The target is a four-helix bundle copper-binding protein: MTTRPTAKENAKRFASVIQALQACEAACTHCATEFGKNGHAEAMARCIGVCTDCAEYCALTRKFLERNSEFAELLLEDCAEICSQCAEECDHHGQGHCSACATACRACLDACLKVAGVEAITAEPTVF

The starting design is an 88-residue minibinder: GLDEEMEVLFRKMREKIRRFREAFGRDDPVVSRIFDRLFRRMFEIYRAFERSRDEEDRRDALEHLKAQLRLVEREEEAFAARRRRRRR

The two are predicted to dock like this:
């Protein structure tokens, strides 16, 4: 018989990834805001869009984890993917806020994948 | 209710992705890759929604799909804007 992890177990397990998600959300929001203010909207439109989407996914993923949603794993995978794309897009632009965003996105990507992989393995019933 | 809301969003999302990918995916492999992944994920979200009996978890699936729809809409507007400027 298998059971879902308790709220206490999830809070302990997810503290690190929630921190990474918060940092990534902040960095992506800042990056998108800075490009929007500087009048480079068309040249930076893809970067602004990906950063905006990444920030939204990070915020939503944090909320799912805090509620111990059974659907957090699917969202973690998508969050990891958009963080990867955001980091790649930011690498094409040499501004300092782009470098900070790429770094935060890669840290968040790694954190999301670790949780998704570990959760999937530990959630499976054992043959034992 | 949540069932009707999910079906409306799912149908809207599916059609937007298919039409956008057909219209623009041939010319931009990054766009094609993004929408191929989104297409696969939306079916996973819908299946998870149908299997769940928890109202909060069903609402979570709906919020996930809404986030994907906003992503598609932003990409659609960005491509439309680029085409208008290229036409002169």
């Amino acid at each position: 018989m298998t059971t879902r992890p308790t709220a206490k177990e999830n809070a302990k397990r997810f503290a690190s990834v929630i921190q990474a998600l918060q940092a990534c959300e902040a960095a992506c929001t800042h990056c998108a805001t800075e490009f929007g203010k500087n009048g480079h909207a068309e040249a930076m439109a893809r970067c602004i869009g990906v950063c905006t989407d990444c920030a939204e996914y990070c915020a939503l993923t944090r909320k799912f984890l805090e509620r111990n949603s059974e659907f957090a794993e699917l969202l973690l995978e998508d969050c990891a993917e958009i963080c990867s794309q955001c980091a790649e897009e930011c690498d094409h632009h040499g501004q300092g806020h782009c470098s900070a965003c790429a770094t935060a996105c890669r840290a968040c990507l790694d954190a999301c994948l670790k949780v998704a992989g570990v959760e999937a393995i530990t959630a499976e019933p054992t043959v034992f | 209710g949540l069932d009707e809301e999910m079906e409306v969003l799912f149908r809207k999302m599916r059609e937007k992705i298919r039409r956008f990918r057909e219209a623009f995916g041939r010319d931009d492999p990054v766009v094609s890759r993004i929408f191929d992944r989104l297409f696969r994920r939306m079916f996973e979200i819908y299946r998870a929604f149908e299997r769940s009996r928890d109202e909060e978890d069903r609402r979570d699936a709906l919020e996930h799909l809404k986030a994907q729809l906003r992503l598609v809409e932003r990409e659609e507007e960005a491509f439309a804007a680029r085409r208008r400027r290229r036409r002169r």

The site is mostly helical. The target's Y57, F64, F71, L74, L75 and I82 offer hydrophobic surface, bordered by acidic D53, E56, E70, E77 and D78 and basic R46 and R67. The binder meets it with helices 2 and 3 and the loop between them.

Every structure and binding outcome we will see is computed, not measured. Each design makes substitutions in the template, the best binder so far, and is compared with it.

## Design 1: positions 33 and 41

We begin with R33->K and R41->K, which are predicted to diminish binding sharply. Binder R33 has no lasting target contact, but R41 forms salt bridges with target E77 and D78. Lysine keeps the charge, so arginine's reach and broad hydrogen-bonding head may matter. The variant cannot be placed reliably on the target, however, so that remains an inference.

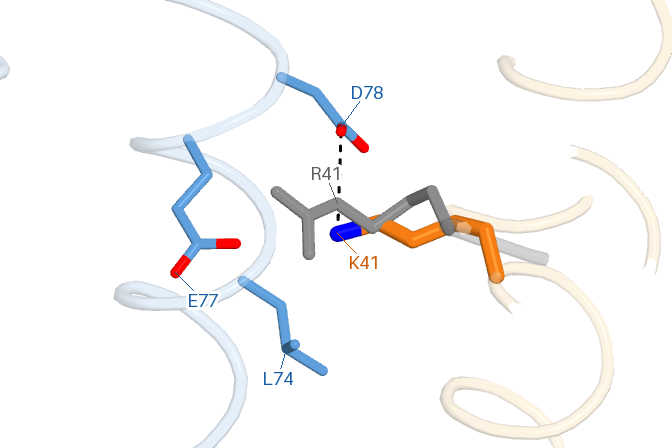
R41->K beside target L74, E77 and D78, with the old side chain gray, the new one orange and target residues blue. Only one of the repeated predictions is pictured each time, with dashes for its possible hydrogen bonds; only those that persist from model to model count as bonds in the text.

## Design 2: positions 44 and 74

With E44->I and R74->Y, computed binding goes far down. Binder E44 only grazes target L74, whereas R74 lies against target T52 and pairs with D53 and E56. No dependable complex emerges, plausibly because tyrosine brings no positive charge to those acids.

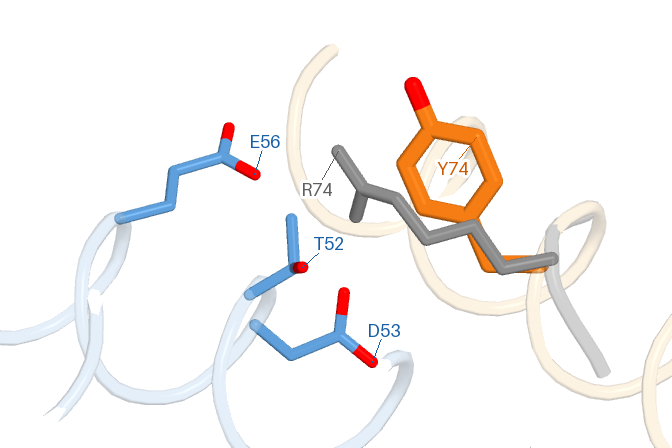
R74->Y laid onto the template's pose, near target T52, D53 and E56.

## Design 3: positions 37 and 41

R37->M with R41->Y scores far below the template. Binder R37 rests against target E81, and R41 pairs with E77 and D78. The new placement is uncertain, but putting neutral side chains against this acidic stretch is a likely cost.

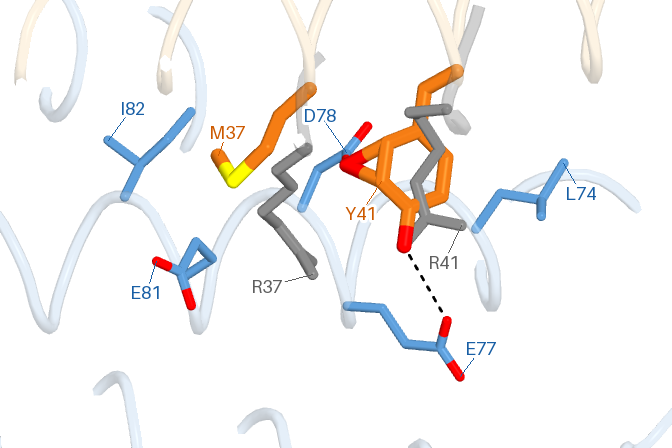
R37->M and R41->Y with target E77, D78 and E81.

## Design 4: positions 34 and 52

Next come I34->H and S52->Y, and predicted binding drops steeply. Binder I34 touches target Q85, while S52, in the loop, hydrogen-bonds to target E70 and sits against F71. Tyrosine may be too bulky there, though without a trustworthy structure we cannot clear the histidine.

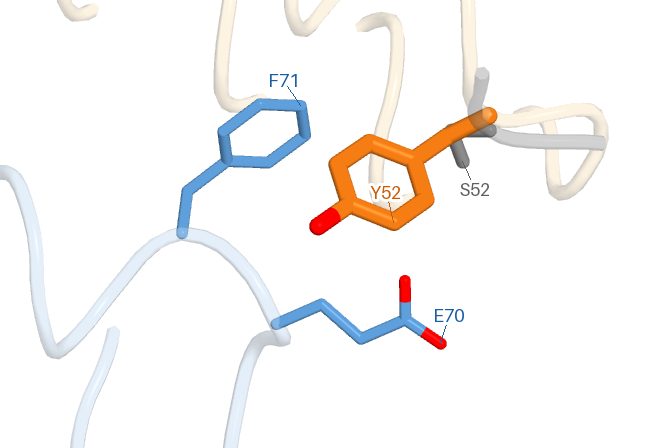
S52->Y beside target E70 and F71.

## Design 5: positions 67 and 74

A67->F and R74->K are predicted to diminish binding greatly, and the complex is unresolved. Binder A67 sits against target Y57, where a phenyl ring may not fit. Lysine at 74 keeps the charge but may not span target D53 and E56 as arginine does.

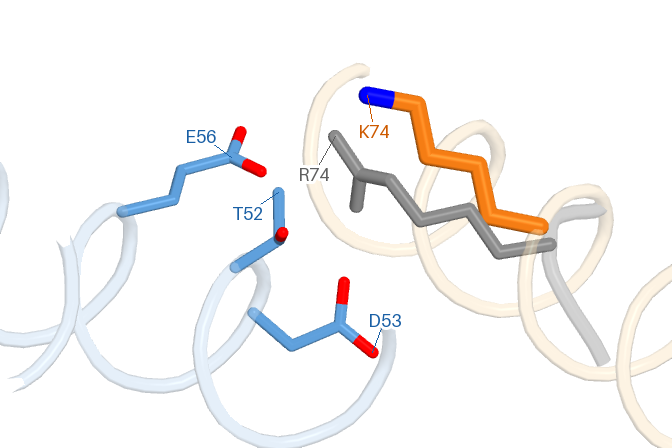
R74->K laid onto the template's pose, near target T52, D53 and E56.

## Design 6: positions 74 and 75

Computed binding also goes far down with R74->L and E75->Q. In the template, binder R74 pairs with target D53 and E56, and binder E75 with target R46. Neither replacement can form a salt bridge, which may be why no convincing arrangement appears.

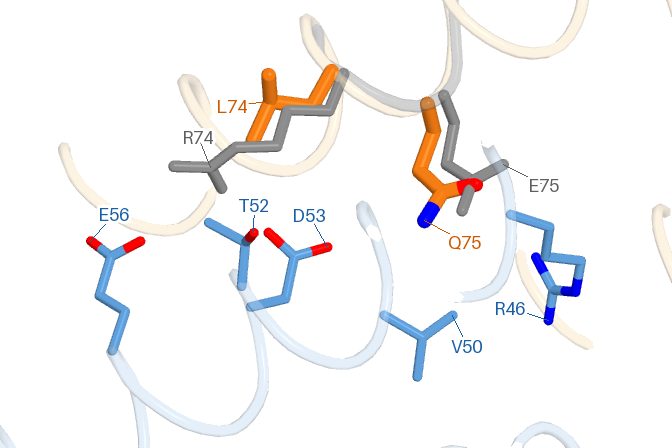
R74->L and E75->Q laid onto the template's pose, near target R46, D53 and E56.

## Design 7: positions 32 and 71

S32->R with L71->M scores above the template. Binder position 32 has no regular target contact before or after. L71 touches target D53, Y57 and I82; methionine keeps D53 and I82 but leaves Y57. Elsewhere, binder D57 gains a salt bridge with target R67. Flexible methionine may let the helix settle differently, although the contacts single out neither substitution. Both are carried forward.

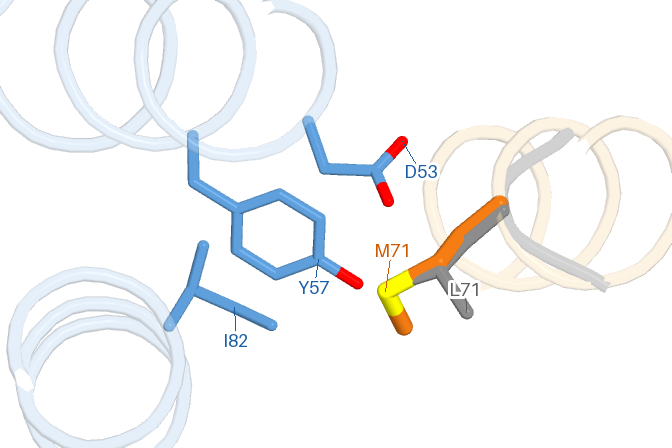
L71->M among target D53, Y57 and I82.

## Design 8: positions 37 and 85

On this new template, R37->E and R85->Y are predicted to diminish binding severely. Binder R37 now forms a salt bridge with target E81, while R85 only brushes target E42. The variant has no reliable placement, but glutamate facing E81 would turn attraction into repulsion.

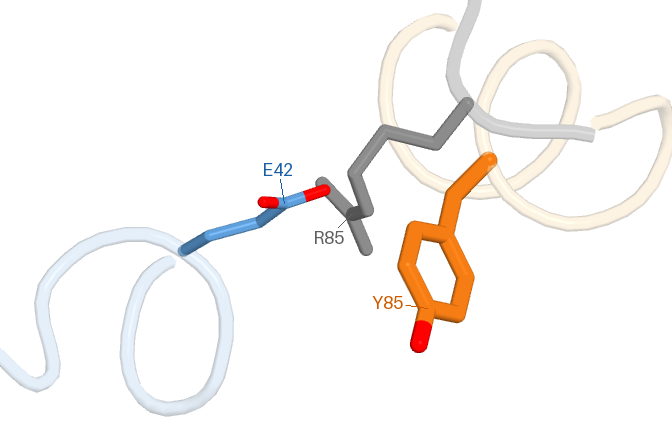
R85->Y near target E42.

## Design 9: positions 52 and 54

Now take S52->A and D54->G in the binder's loop: computed binding goes down heavily, leaving the complex uncertain. Alanine lacks the hydroxyl that S52 can offer target E70. D54 has no persistent target contact in this template, but glycine could loosen the loop.

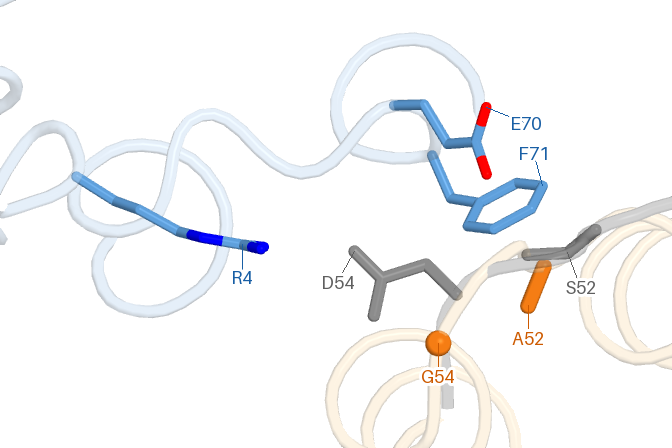
S52->A and D54->G near target R4, E70 and F71.

## Design 10: positions 70 and 74

The design with R70->H and R74->K scores far below the template. Both binder arginines pair with target E56, and R74 also with D53. Histidine is shorter and mostly neutral, and lysine has a smaller charged head. We get no credible structure, but a weaker hold on these acids would fit.

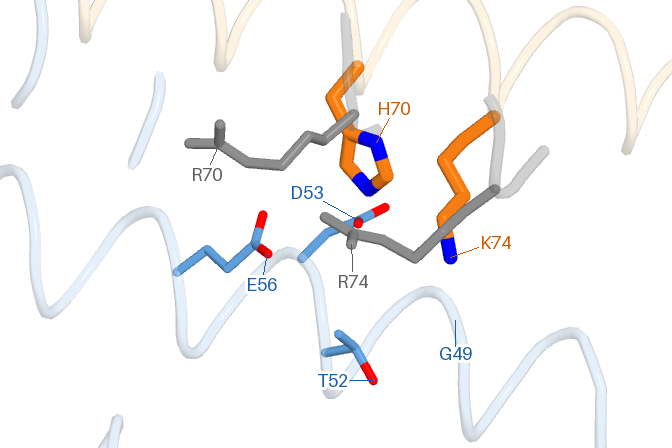
R70->H and R74->K facing target T52, D53 and E56.

## Design 11: positions 39 and 78

F39->Y and A78->I are predicted to boost binding. Neither side chain at binder position 39 engages the target consistently. A78 does not either, but isoleucine reaches target A45. That added hydrophobic contact is a reasonable explanation, though tyrosine could contribute indirectly. This design becomes the template.

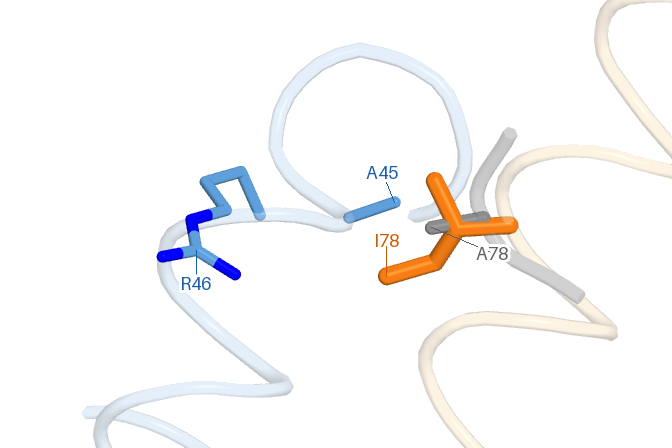
A78->I beside target A45 and R46.

## Design 12: positions 56 and 58

With E56->M and R58->Y in the binder, predicted binding falls a long way. Binder E56 holds target R67 through a salt bridge and a backbone hydrogen bond, while R58 skims target F71. The variant cannot be positioned with confidence; losing the negative charge beside R67 is one likely reason.

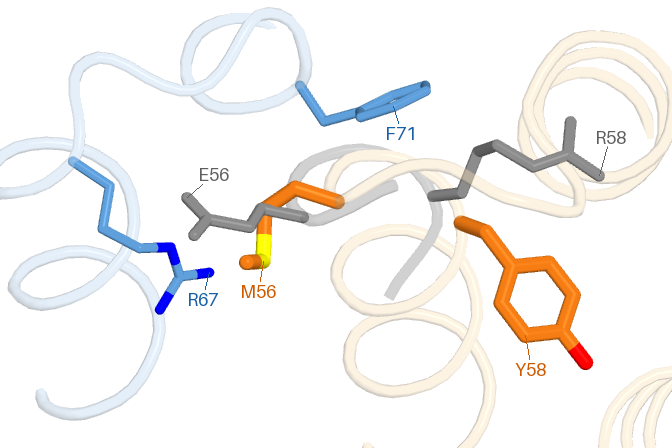
Binder E56->M and R58->Y near target R67 and F71.

## Design 13: positions 57 and 60

D57->H with D60->M is predicted to diminish binding substantially. Both binder aspartates pair with target R67 and hydrogen-bond to S69. H57 loses stable contact altogether, including the packing against target E70 and F71. M60 lies against target F64 and R67 without the polar bonds, and binder A61 leaves F71. New contacts appear elsewhere, such as binder E44 with target L74, but apparently cannot compensate.

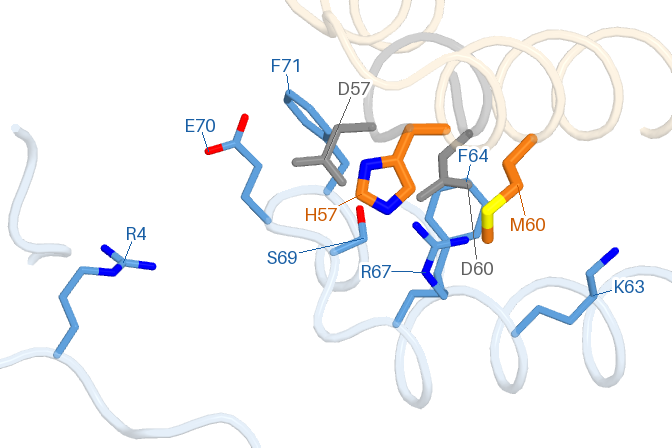
D57->H and D60->M with target F64, R67, S69, E70 and F71.

## Design 14: positions 57 and 81

Computed binding goes well down with D57->M and A81->Y. Binder position 81 stays clear of the target. M57 still touches target E70 but gives up R67, S69 and F71. Binder S52 also loses E70 and F71, although D60 picks up F71. Aspartate at 57 seems to anchor this region despite the like charge of target E70 nearby.

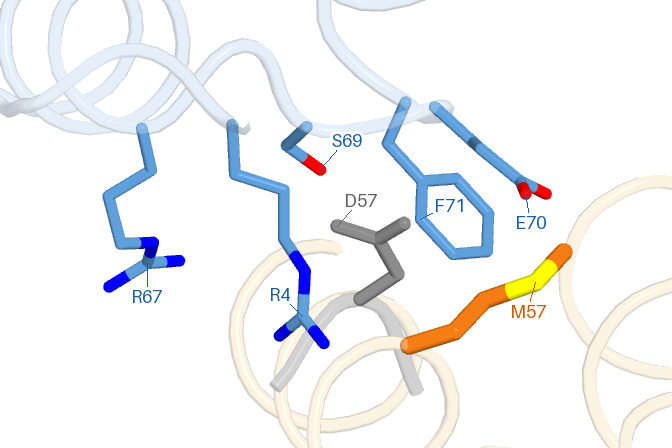
D57->M near target R67, S69, E70 and F71.

## Design 15: positions 75 and 81

E75->V with A81->Y scores far below the template and yields no dependable complex. Valine cannot replace binder E75's salt bridge with target R46, which may outweigh any relief from repulsion by target D53. Since A81->Y also appears in design 14, the tyrosine could be contributing to both losses.

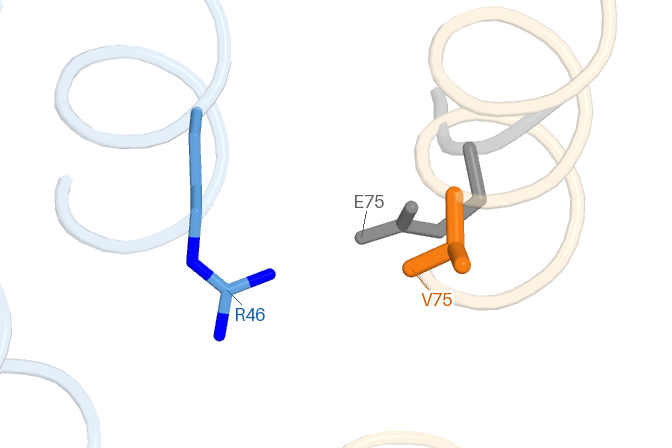
E75->V beside target R46.

## Design 16: positions 36 and 48

For D36->E and A48->H, computed binding goes up. Binder position 36 makes no sustained target contact either way. A48 touches target F71, and histidine extends that contact to L74, while binder D60 also gains F71. The ring plausibly covers this hydrophobic patch better than a methyl group does. The template takes both substitutions.

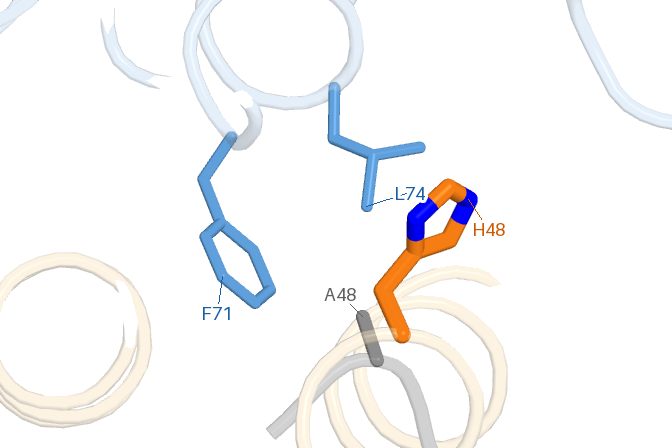
A48->H against target F71 and L74.

## Design 17: positions 30 and 64

V30->R and H64->L are predicted to diminish binding markedly. Binder H64 nestles against target F64, L74 and L75 and hydrogen-bonds to D78; leucine retains only L75. R30 gains a salt bridge with target E89 but brings its positive charge near target R46, which valine merely grazed. Binder S52 also loses target E70 and F71. Histidine's mix of packing and hydrogen bonding may be hard to replace, though the arginine could share the blame.

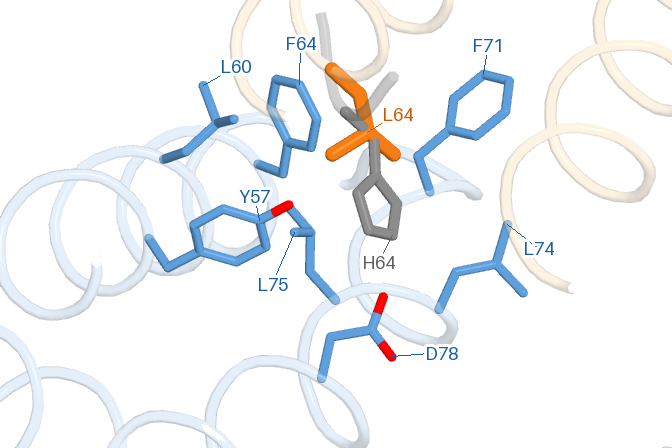
H64->L among target F64, L74, L75 and D78.

## Design 18: positions 54 and 78

D54->H with I78->V scores about level with the template. Binder D54, by now in a salt bridge with target R4, gives way to a histidine that only brushes R4 and E70. V78 keeps target A45 and adds R46. The changes may offset each other, or both may matter little. The template stays.

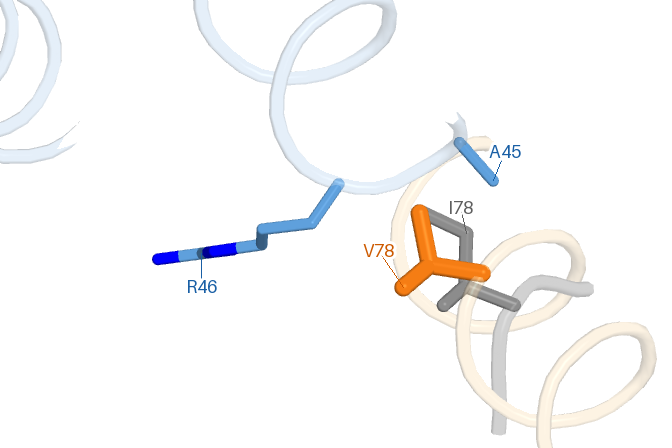
I78->V beside target A45 and R46.

## What this target wants

The best binder is design 16, which carries S32->R, D36->E, F39->Y, A48->H, L71->M and A78->I. Its interface is modelled with confidence, and its predicted binding is far above that of the start.

Its sequence is: GLDEEMEVLFRKMREKIRRFREAFGRDDPVVRRIFERLYRRMFEIYRHFERSRDEEDRRDALEHLKAQLRMVEREEEIFAARRRRRRR

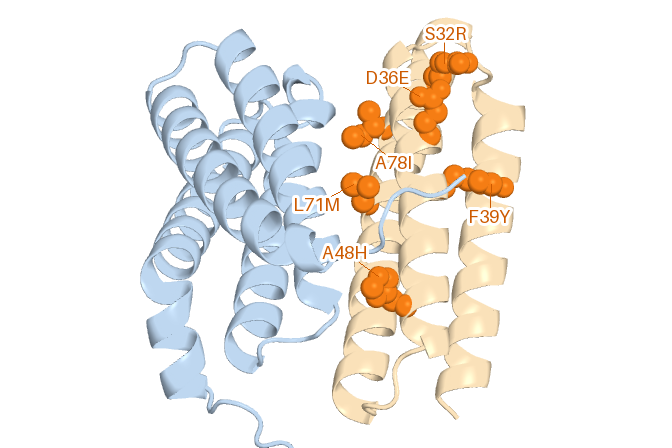
The whole final complex, with the target pale blue, the binder pale orange and side chains that differ from the start as orange spheres.

Because substitutions come in pairs, each position's role is an inference. The predictions favor complementary charges around a hydrophobic center. On the binder, that means arginines at 37 and 41 for target E81, E77 and D78, and at 70 and 74 for target D53 and E56. It also means aspartates at 57 and 60 around target R4, R67 and S69, and glutamate at 75 for target R46. Binder E56 is worth keeping too, given its pairing with target R67 in an earlier template.

For packing, the predictions favor binder H48 over target F71 and L74, and H64, which combines hydrophobic contact with a hydrogen bond to target D78. They also favor a small hydroxyl side chain at binder 52, alanine at 67, methionine at 71, and a branched hydrophobic residue at 78 against target A45.

What they argue against is neutralizing or reversing the paired charges, trading arginine for lysine at binder 41 or 74, and placing large aromatic rings at 52 or 67.